Client: A lone tryptophan sits in the binding site of my target, a bacterial 4Fe-4S ferredoxin. My design is a 63-residue minibinder.

Target sequence: MAKNTTVEEARAAIEQDFKQGYDLPVYVYKPWCKSCEICVAFCPKQVLEMGEDRKPRLARPRDCIRCRQCELRCPDLAIFVCEEKAK

Starting binder: SMSVAERLERFYDRIDRIRDEMYEEMRSKGLSPGERRKLMRKYMRKMNREIDEFYDELDALEN

The two are predicted to dock like this:
Amino acid sequence: MAKNTTVEEARAAIEQDFKQGYDLPVYVYKPWCKSCEICVAFCPKQVLEMGEDRKPRLARPRDCIRCRQCELRCPDLAIFVCEEKAK
Amino acid sequence: SMSVAERLERFYDRIDRIRDEMYEEMRSKGLSPGERRKLMRKYMRKMNREIDEFYDELDALEN
Repeated sequence: MAKNTTVEEARAAIEQDFKQGYDLPVYVYKPWCKSCEICVAFCPKQVLEMGEDRKPRLARPRDCIRCRQCELRCPDLAIFVCEEKAK
Repeated sequence: SMSVAERLERFYDRIDRIRDEMYEEMRSKGLSPGERRKLMRKYMRKMNREIDEFYDELDALEN
């Protein structure tokens, strides 16, 4: 842990790890991901692809049908499908 | 009081504990797809609460 971490640096770290879930149909917690690529392979709409960091990213978020194949098949439990509207 | 670095470390420790709990629950049960979805939702809510609270903590320190 860096002893001189600023609030700005802490925000950046959290945004890097968690921000992908905002308004997006799929939420990836990158620190848990082991880069197995199963979620990319099983996405029927090819919403996901591996990014430069070898973690999934949403290339086509509008095409997601929330089928949950990525969530169901992730062995590391690192990917979550967000519900469209909670009551 | 606690430094930002210590607060960040404690936050990640809490997230790691949530993951450990989820792994144990998922591995200790024969889960149908529906049961898996319910547990994923439970743990996503726990993580989102922790994340939201930490953003509030950071906002308080800055402002």

How do they meet?

Consultant: The binder's two helices cover that tryptophan, W32, along with the target's hydrophobic I14, F18, L77 and F80. Every structure and outcome here is a computed prediction, untested by experiment. Each mutant builds on the best binder so far, the working design. Mutated residues are always the binder's, and the partners they touch are the target's.

Client: Take V4L, R19P and R41K. V4 rests on T5, T6 and V7, R19 lies against W32 near K34, and R41 forms a salt bridge with E83. Where does predicted binding stand against the start?

Consultant: Far behind, with no reliable docking. Proline probably disrupts the first helix, though the other mutations may contribute.

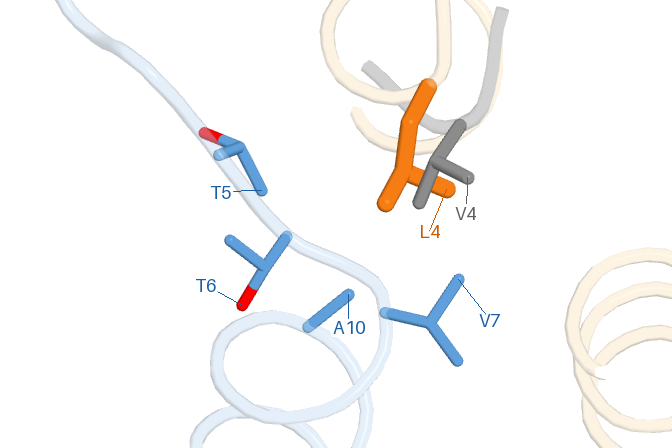
V4L beside target T5, T6 and V7, with the old side chain gray, the new one orange and target residues blue. Dashes in these pictures mark polar contacts in a single prediction; the text goes by what most predictions agree on, which may be fewer bonds.

Client: V4Y and R19F put rings at those same positions, facing T5 to V7 and W32. Is the predicted effect on affinity positive, negative or null?

Consultant: Strongly negative, and no convincing complex emerges. Tyrosine may be too bulky, or position 19 may need arginine's polar tip, despite the like charge on target K34.

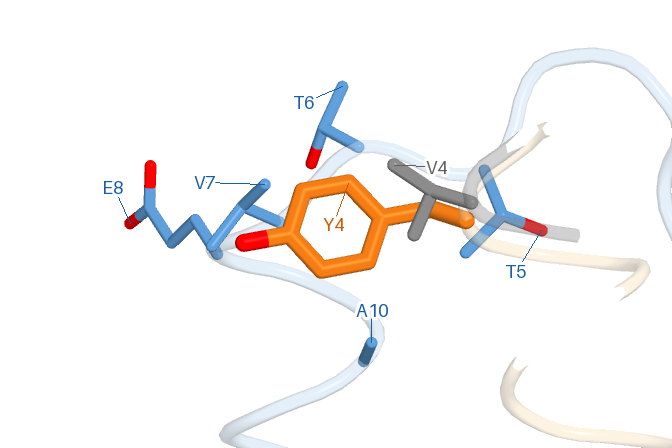
V4Y overlaid on the earlier pose, near target T5, T6 and V7.

Client: Consider Y12V, R19L and R37Y. Y12 hydrogen-bonds to D17 and touches F18, R19 covers W32, and R37 leans on the similarly charged R68. Is modelled binding up, down or flat?

Consultant: Sharply down, leaving the binder's placement uncertain. Valine cannot supply tyrosine's hydrogen bond, one plausible cost among several.

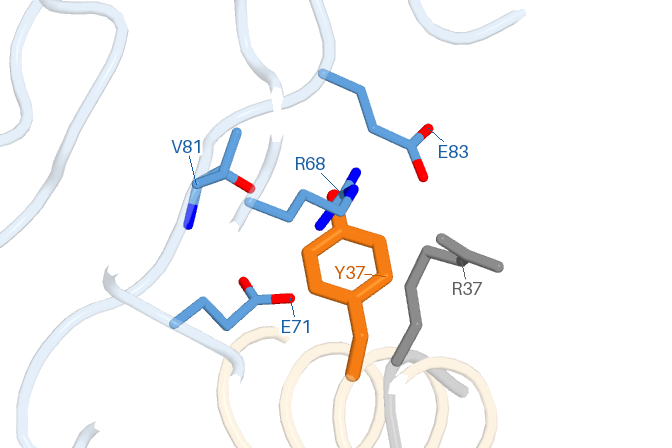
R37Y overlaid on the earlier pose, near target R68 and E83.

Client: Are Y12D, I15D and I51M bad news for predicted binding? All three original residues touch F18, while Y12 also bonds to D17 and I15 meets W32.

Consultant: Yes, very bad news, with no dependable bound structure. Aspartate at 12 probably repels target D17, and at 15 it would bury a charge against aromatic rings.

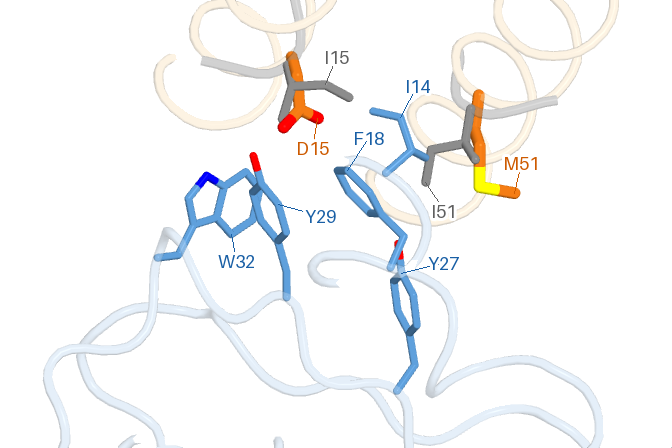
I51M and I15D overlaid on the earlier pose, near target F18 and W32.

Client: What about F11I, Y12I and M44I? F11 contacts I14 and F18, Y12 contacts D17 and F18, and M44 contacts F80 and C82. Where does this mutant stand in predicted binding?

Consultant: Far behind, without a settled position. Isoleucine branches close to the backbone and may lack the reach of the residues it replaces.

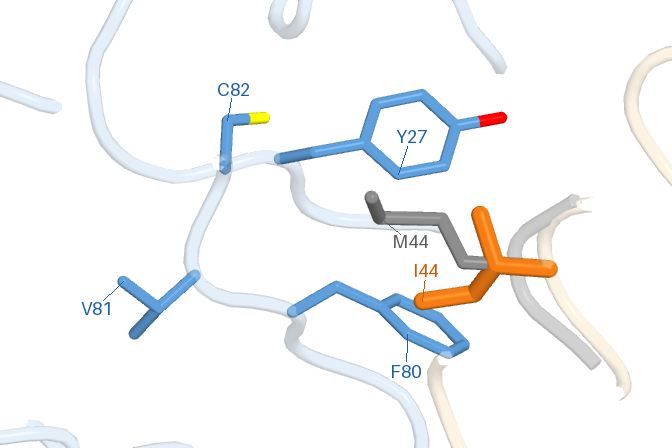
M44I overlaid on the earlier pose, near target Y27, F80 and C82.

Client: Y12F, F54I and L61G alter the D17 partner, a ring against I14, and a leucine grazing V7. Is the expected effect on affinity positive, negative or null?

Consultant: Heavily negative, with no trustworthy docking. Phenylalanine lacks only tyrosine's hydroxyl, hinting that the D17 bond matters, but losing the F54 ring or loosening the helix with glycine could also explain it.

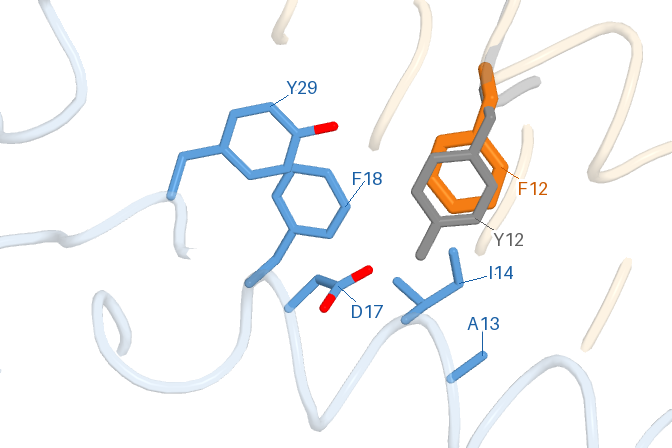
Y12F overlaid on the earlier pose, near target I14, D17 and F18.

Client: Take Y23M, I51V and E53D. Y23 touches D76 and L77 and bonds to the D76 backbone, I51 meets F18, and E53 has no consistent partner. Is predicted binding up, down or flat?

Consultant: Up, and all three enter the working design. M23 keeps L77 and V51 keeps F18. Binder D16 gains a hydrogen bond to W32, while binder M44 loses C82. Flexible methionine may let the helix settle differently, though no mutation earns the credit alone.

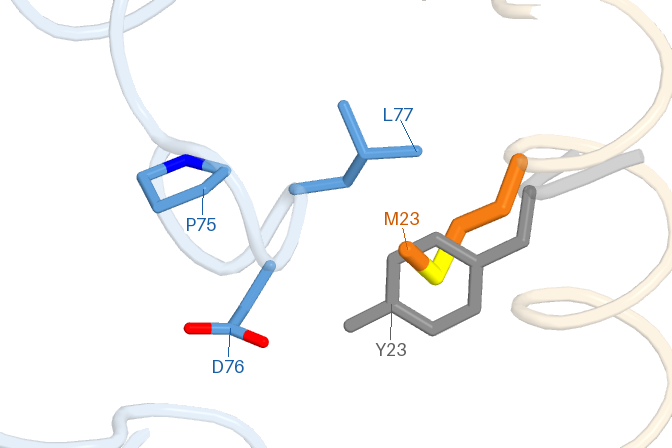
Y23M beside target P75, D76 and L77.

Client: Are I15W, M22Y and V51S bad news for computed binding? I15 now touches F18, Y29 and W32, M22 touches W32 and L77, and V51 touches F18.

Consultant: Yes, very bad, and no clear binding arrangement remains. The large rings probably crowd the target's aromatics, while serine offers F18 little hydrophobic surface.

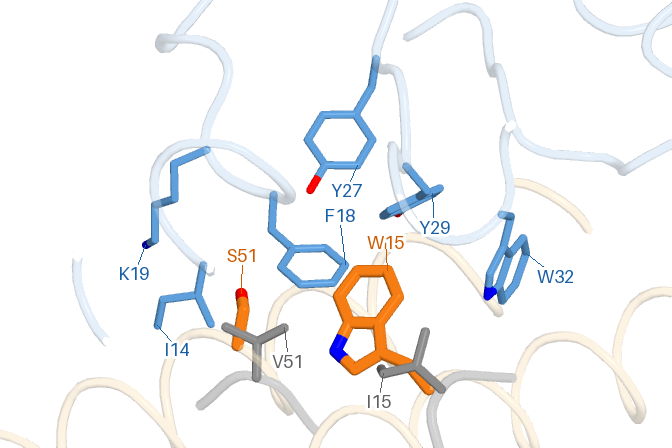
I15W and V51S beside target F18, Y29 and W32.

Client: M40K and M44F change two second-helix methionines. M40 lies against E71 and F80, and M44 against Y27 and F80. Where does predicted binding stand relative to the working design?

Consultant: Ahead, so both are kept. K40 retains its neighbours and hydrogen-bonds to the backbone of L77 and I79, while F44 adds C82. Binder M23 and M26 pick up D76 and L77 respectively. Lysine plausibly packs like methionine while donating bonds to carbonyls, and phenylalanine may fill the aromatic patch better.

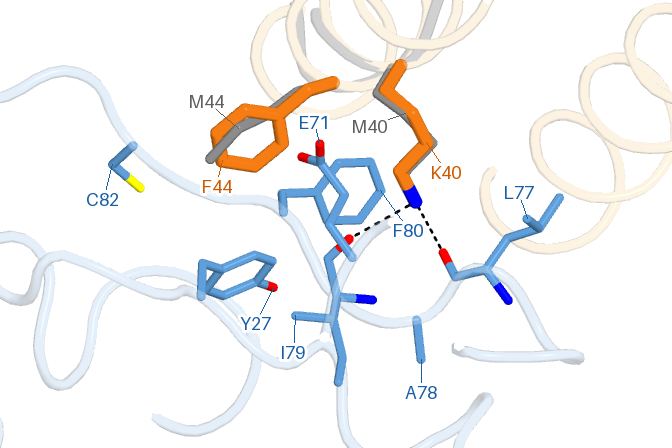
M40K and M44F beside target Y27, E71, L77, I79, F80 and C82.

Client: Consider M23R, Y55N and D59A. M23 contacts D76 and L77, Y55 covers I14 and K19, and D59 pairs with R11. Is the modelled effect on affinity positive, negative or null?

Consultant: Negative. R23 gains a salt bridge with D76, and binder K40 shifts a backbone bond from L77 to E71, but N55 and A59 only graze I14 and R11. The lost packing and R11 bridge probably outweigh the new pair.

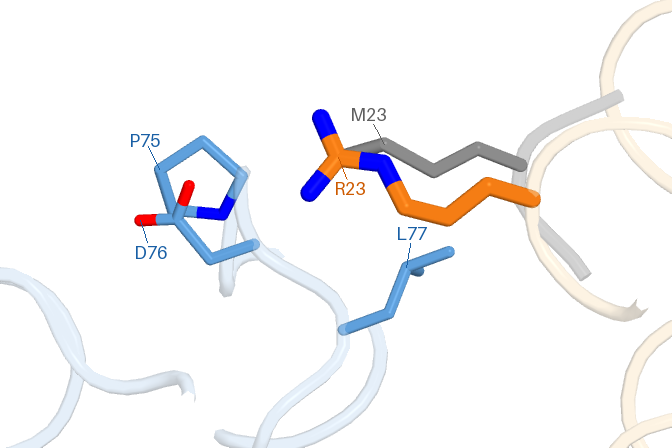
M23R beside target D76 and L77.

Client: What about V4I, M23K and M47I? V4 touches T5 and V7, M23 touches D76 and L77, and M47 sits among Y29, W32 and F80. Is expected binding up, down or flat?

Consultant: Down. I4 adds T6 and I47 adds F18, but K23 keeps only L77, binder I15 loses Y29, and binder M26 loses L77. These mixed changes don't clearly explain the decline.

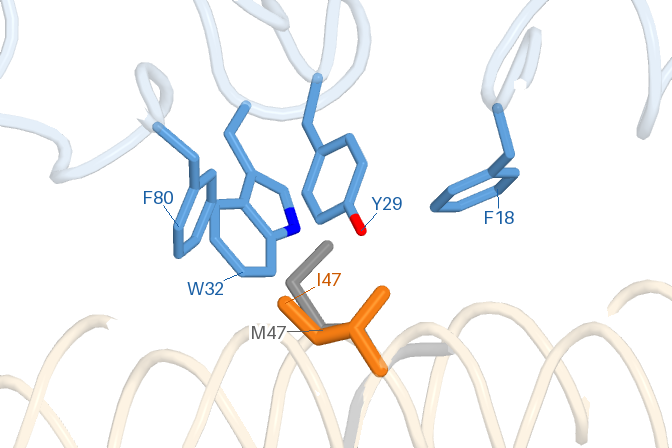
M47I among target F18, Y29, W32 and F80.

Client: Are M23F, M47Y and V51Y bad news for predicted binding? M23 faces D76 and L77, M47 faces Y29, W32 and F80, and V51 faces F18.

Consultant: Yes, severely so, with no credible complex. An aromatic surface doesn't necessarily welcome more rings, and these may simply not fit.

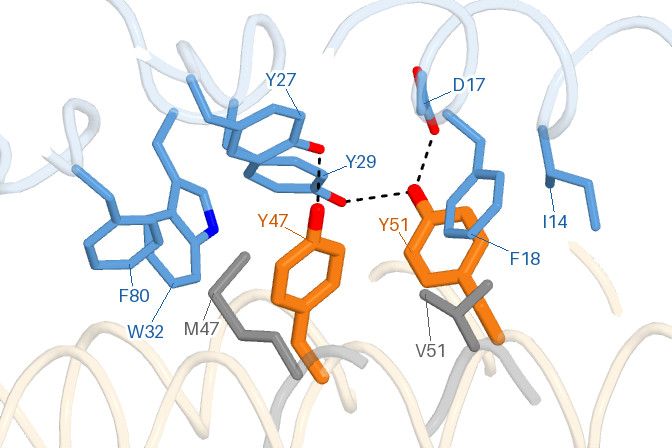
M47Y and V51Y beside target F18, Y29, W32 and F80.

Client: Take A5T, M47V and L58F. A5 brushes K3 and T5, M47 occupies that aromatic cluster, and L58 meets V7, A10 and R11. Where does computed binding stand?

Consultant: Far behind, and the docking is unresolved. Valine may be too short to span the cluster, and phenylalanine could crowd the target's helix.

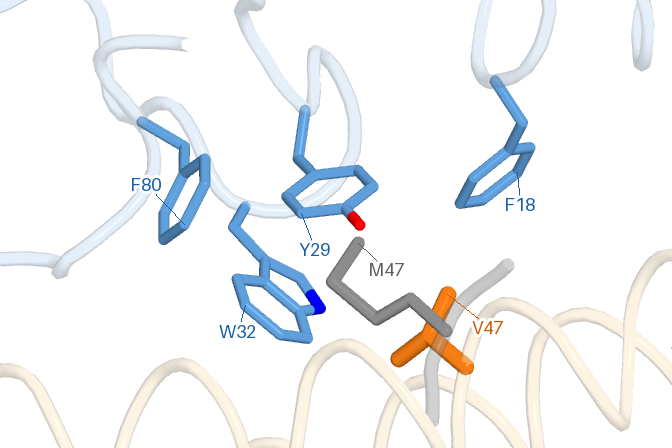
M47V among target F18, Y29, W32 and F80.

Client: Consider I15M, R36D and K40R. I15 touches F18, Y29 and W32, and R36 touches L72. K40 lies against E71 and F80, bonding to the L77 and I79 backbone. Is the predicted effect on affinity positive, negative or null?

Consultant: Strongly positive, and all three join the working design. D36 forms a salt bridge with R68, R40 bonds to the E71 backbone, and M15 keeps F18 and Y29. Binder R19 gains a bond to the D76 backbone, binder N48 bonds to Q20, and binder F44 reaches F18, though some packing elsewhere is lost. The new negative charge may help R40 sit near target R68, but the mutations' shares can't be separated.

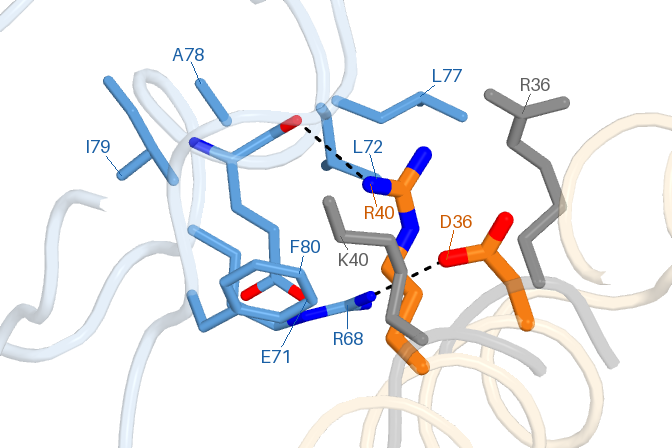
K40R and R36D beside target R68, E71 and L72.

Client: What about M22K, L58Q and E62I? M22 now rests on L77 and F80, L58 on V7, A10 and R11, and E62 on V7. Is modelled binding up, down or flat?

Consultant: Steeply down, with no reliable placement. Putting a charge and an amide into hydrophobic contacts likely strips them of water without compensation.

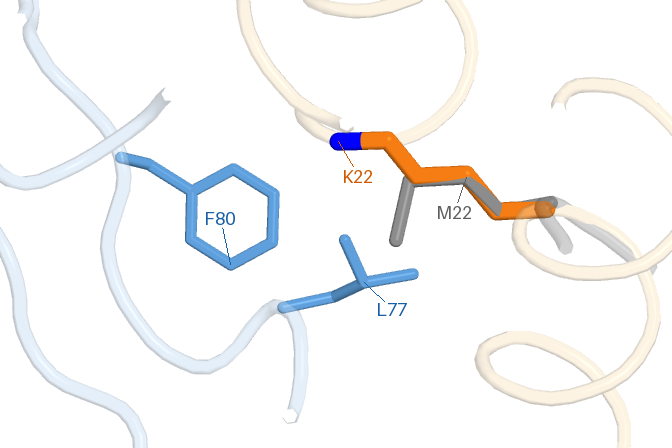
M22K overlaid on the earlier pose, near target L77 and F80.

Client: Are V4L, M22S and M47L bad news for expected binding? V4 touches T5 to V7, M22 touches L77 and F80, and M47 touches F18, Y29, W32 and F80.

Consultant: Yes, very bad. L4 adds A10, but S22 scarcely reaches L77, L47 loses F18 and Y29, and binder D36 loses its R68 bridge. The shorter side chains at 22 and 47 probably leave the centre underfilled.

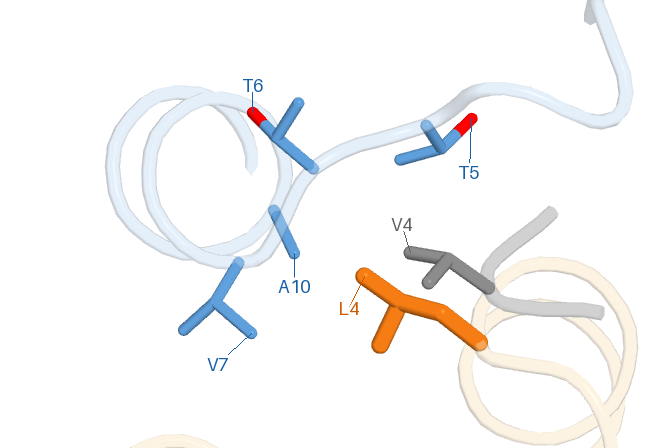
V4L beside target T5, T6, V7 and A10.

Client: Take A5S, R37L and D59F. A5 touches K3, R37 lies against R68 and now bridges to E83, and D59 pairs with R11. Where does predicted binding stand?

Consultant: Behind. S5 has no lasting contact, L37 still touches R68, and F59 only skims R11. Losing both salt bridges probably costs more than easing the repulsion with R68 returns.

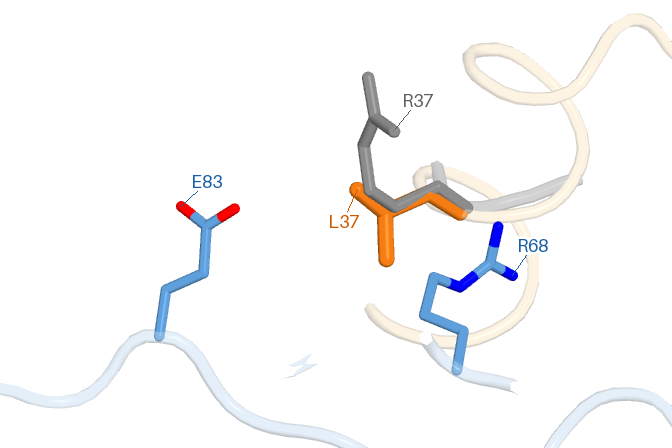
R37L beside target R68 and E83.

Client: Which design comes out best overall?

Consultant: The one carrying I15M, Y23M, R36D, M40R, M44F, I51V and E53D. Its predicted binding is far better than the start's, with a confidently modelled interface.

Final binder: SMSVAERLERFYDRMDRIRDEMMEEMRSKGLSPGEDRKLRRKYFRKMNREVDDFYDELDALEN

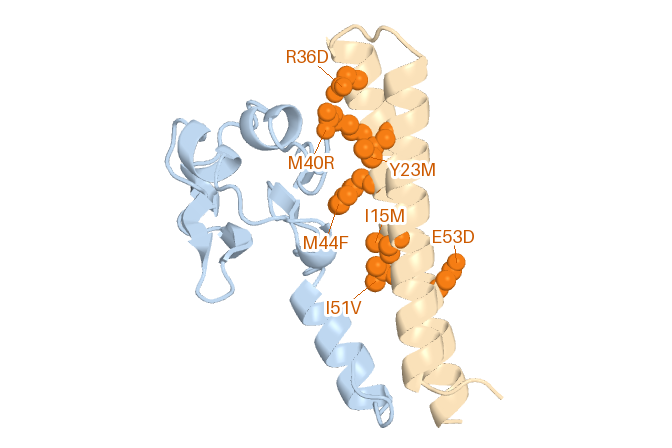
The whole final complex, with the target pale blue, the binder pale orange and side chains that differ from the start as orange spheres.

Client: What does this target want from a binder?

Consultant: The predictions favor flexible hydrophobic side chains at the centre: methionines at binder 15 and 47 against the target's aromatic cluster, and at 22 and 23 against L77. They also favor phenylalanine at 44 beside Y27 and F80, a compact valine at 51 on F18, and leucine at 58 near A10.

Around that core they favor matched polar partners: binder Y12 with target D17, D36 with R68, R37 and R41 with E83, and D59 with R11. Long, positively charged side chains at 19 and 40 reach the target's backbone.

They disfavor proline in the first helix, charged or small polar residues in the core, large rings at 15, 22, 47 or 51, branched replacements for M47, and giving up salt bridges. Because the mutations all come in groups, each single-position preference remains an inference.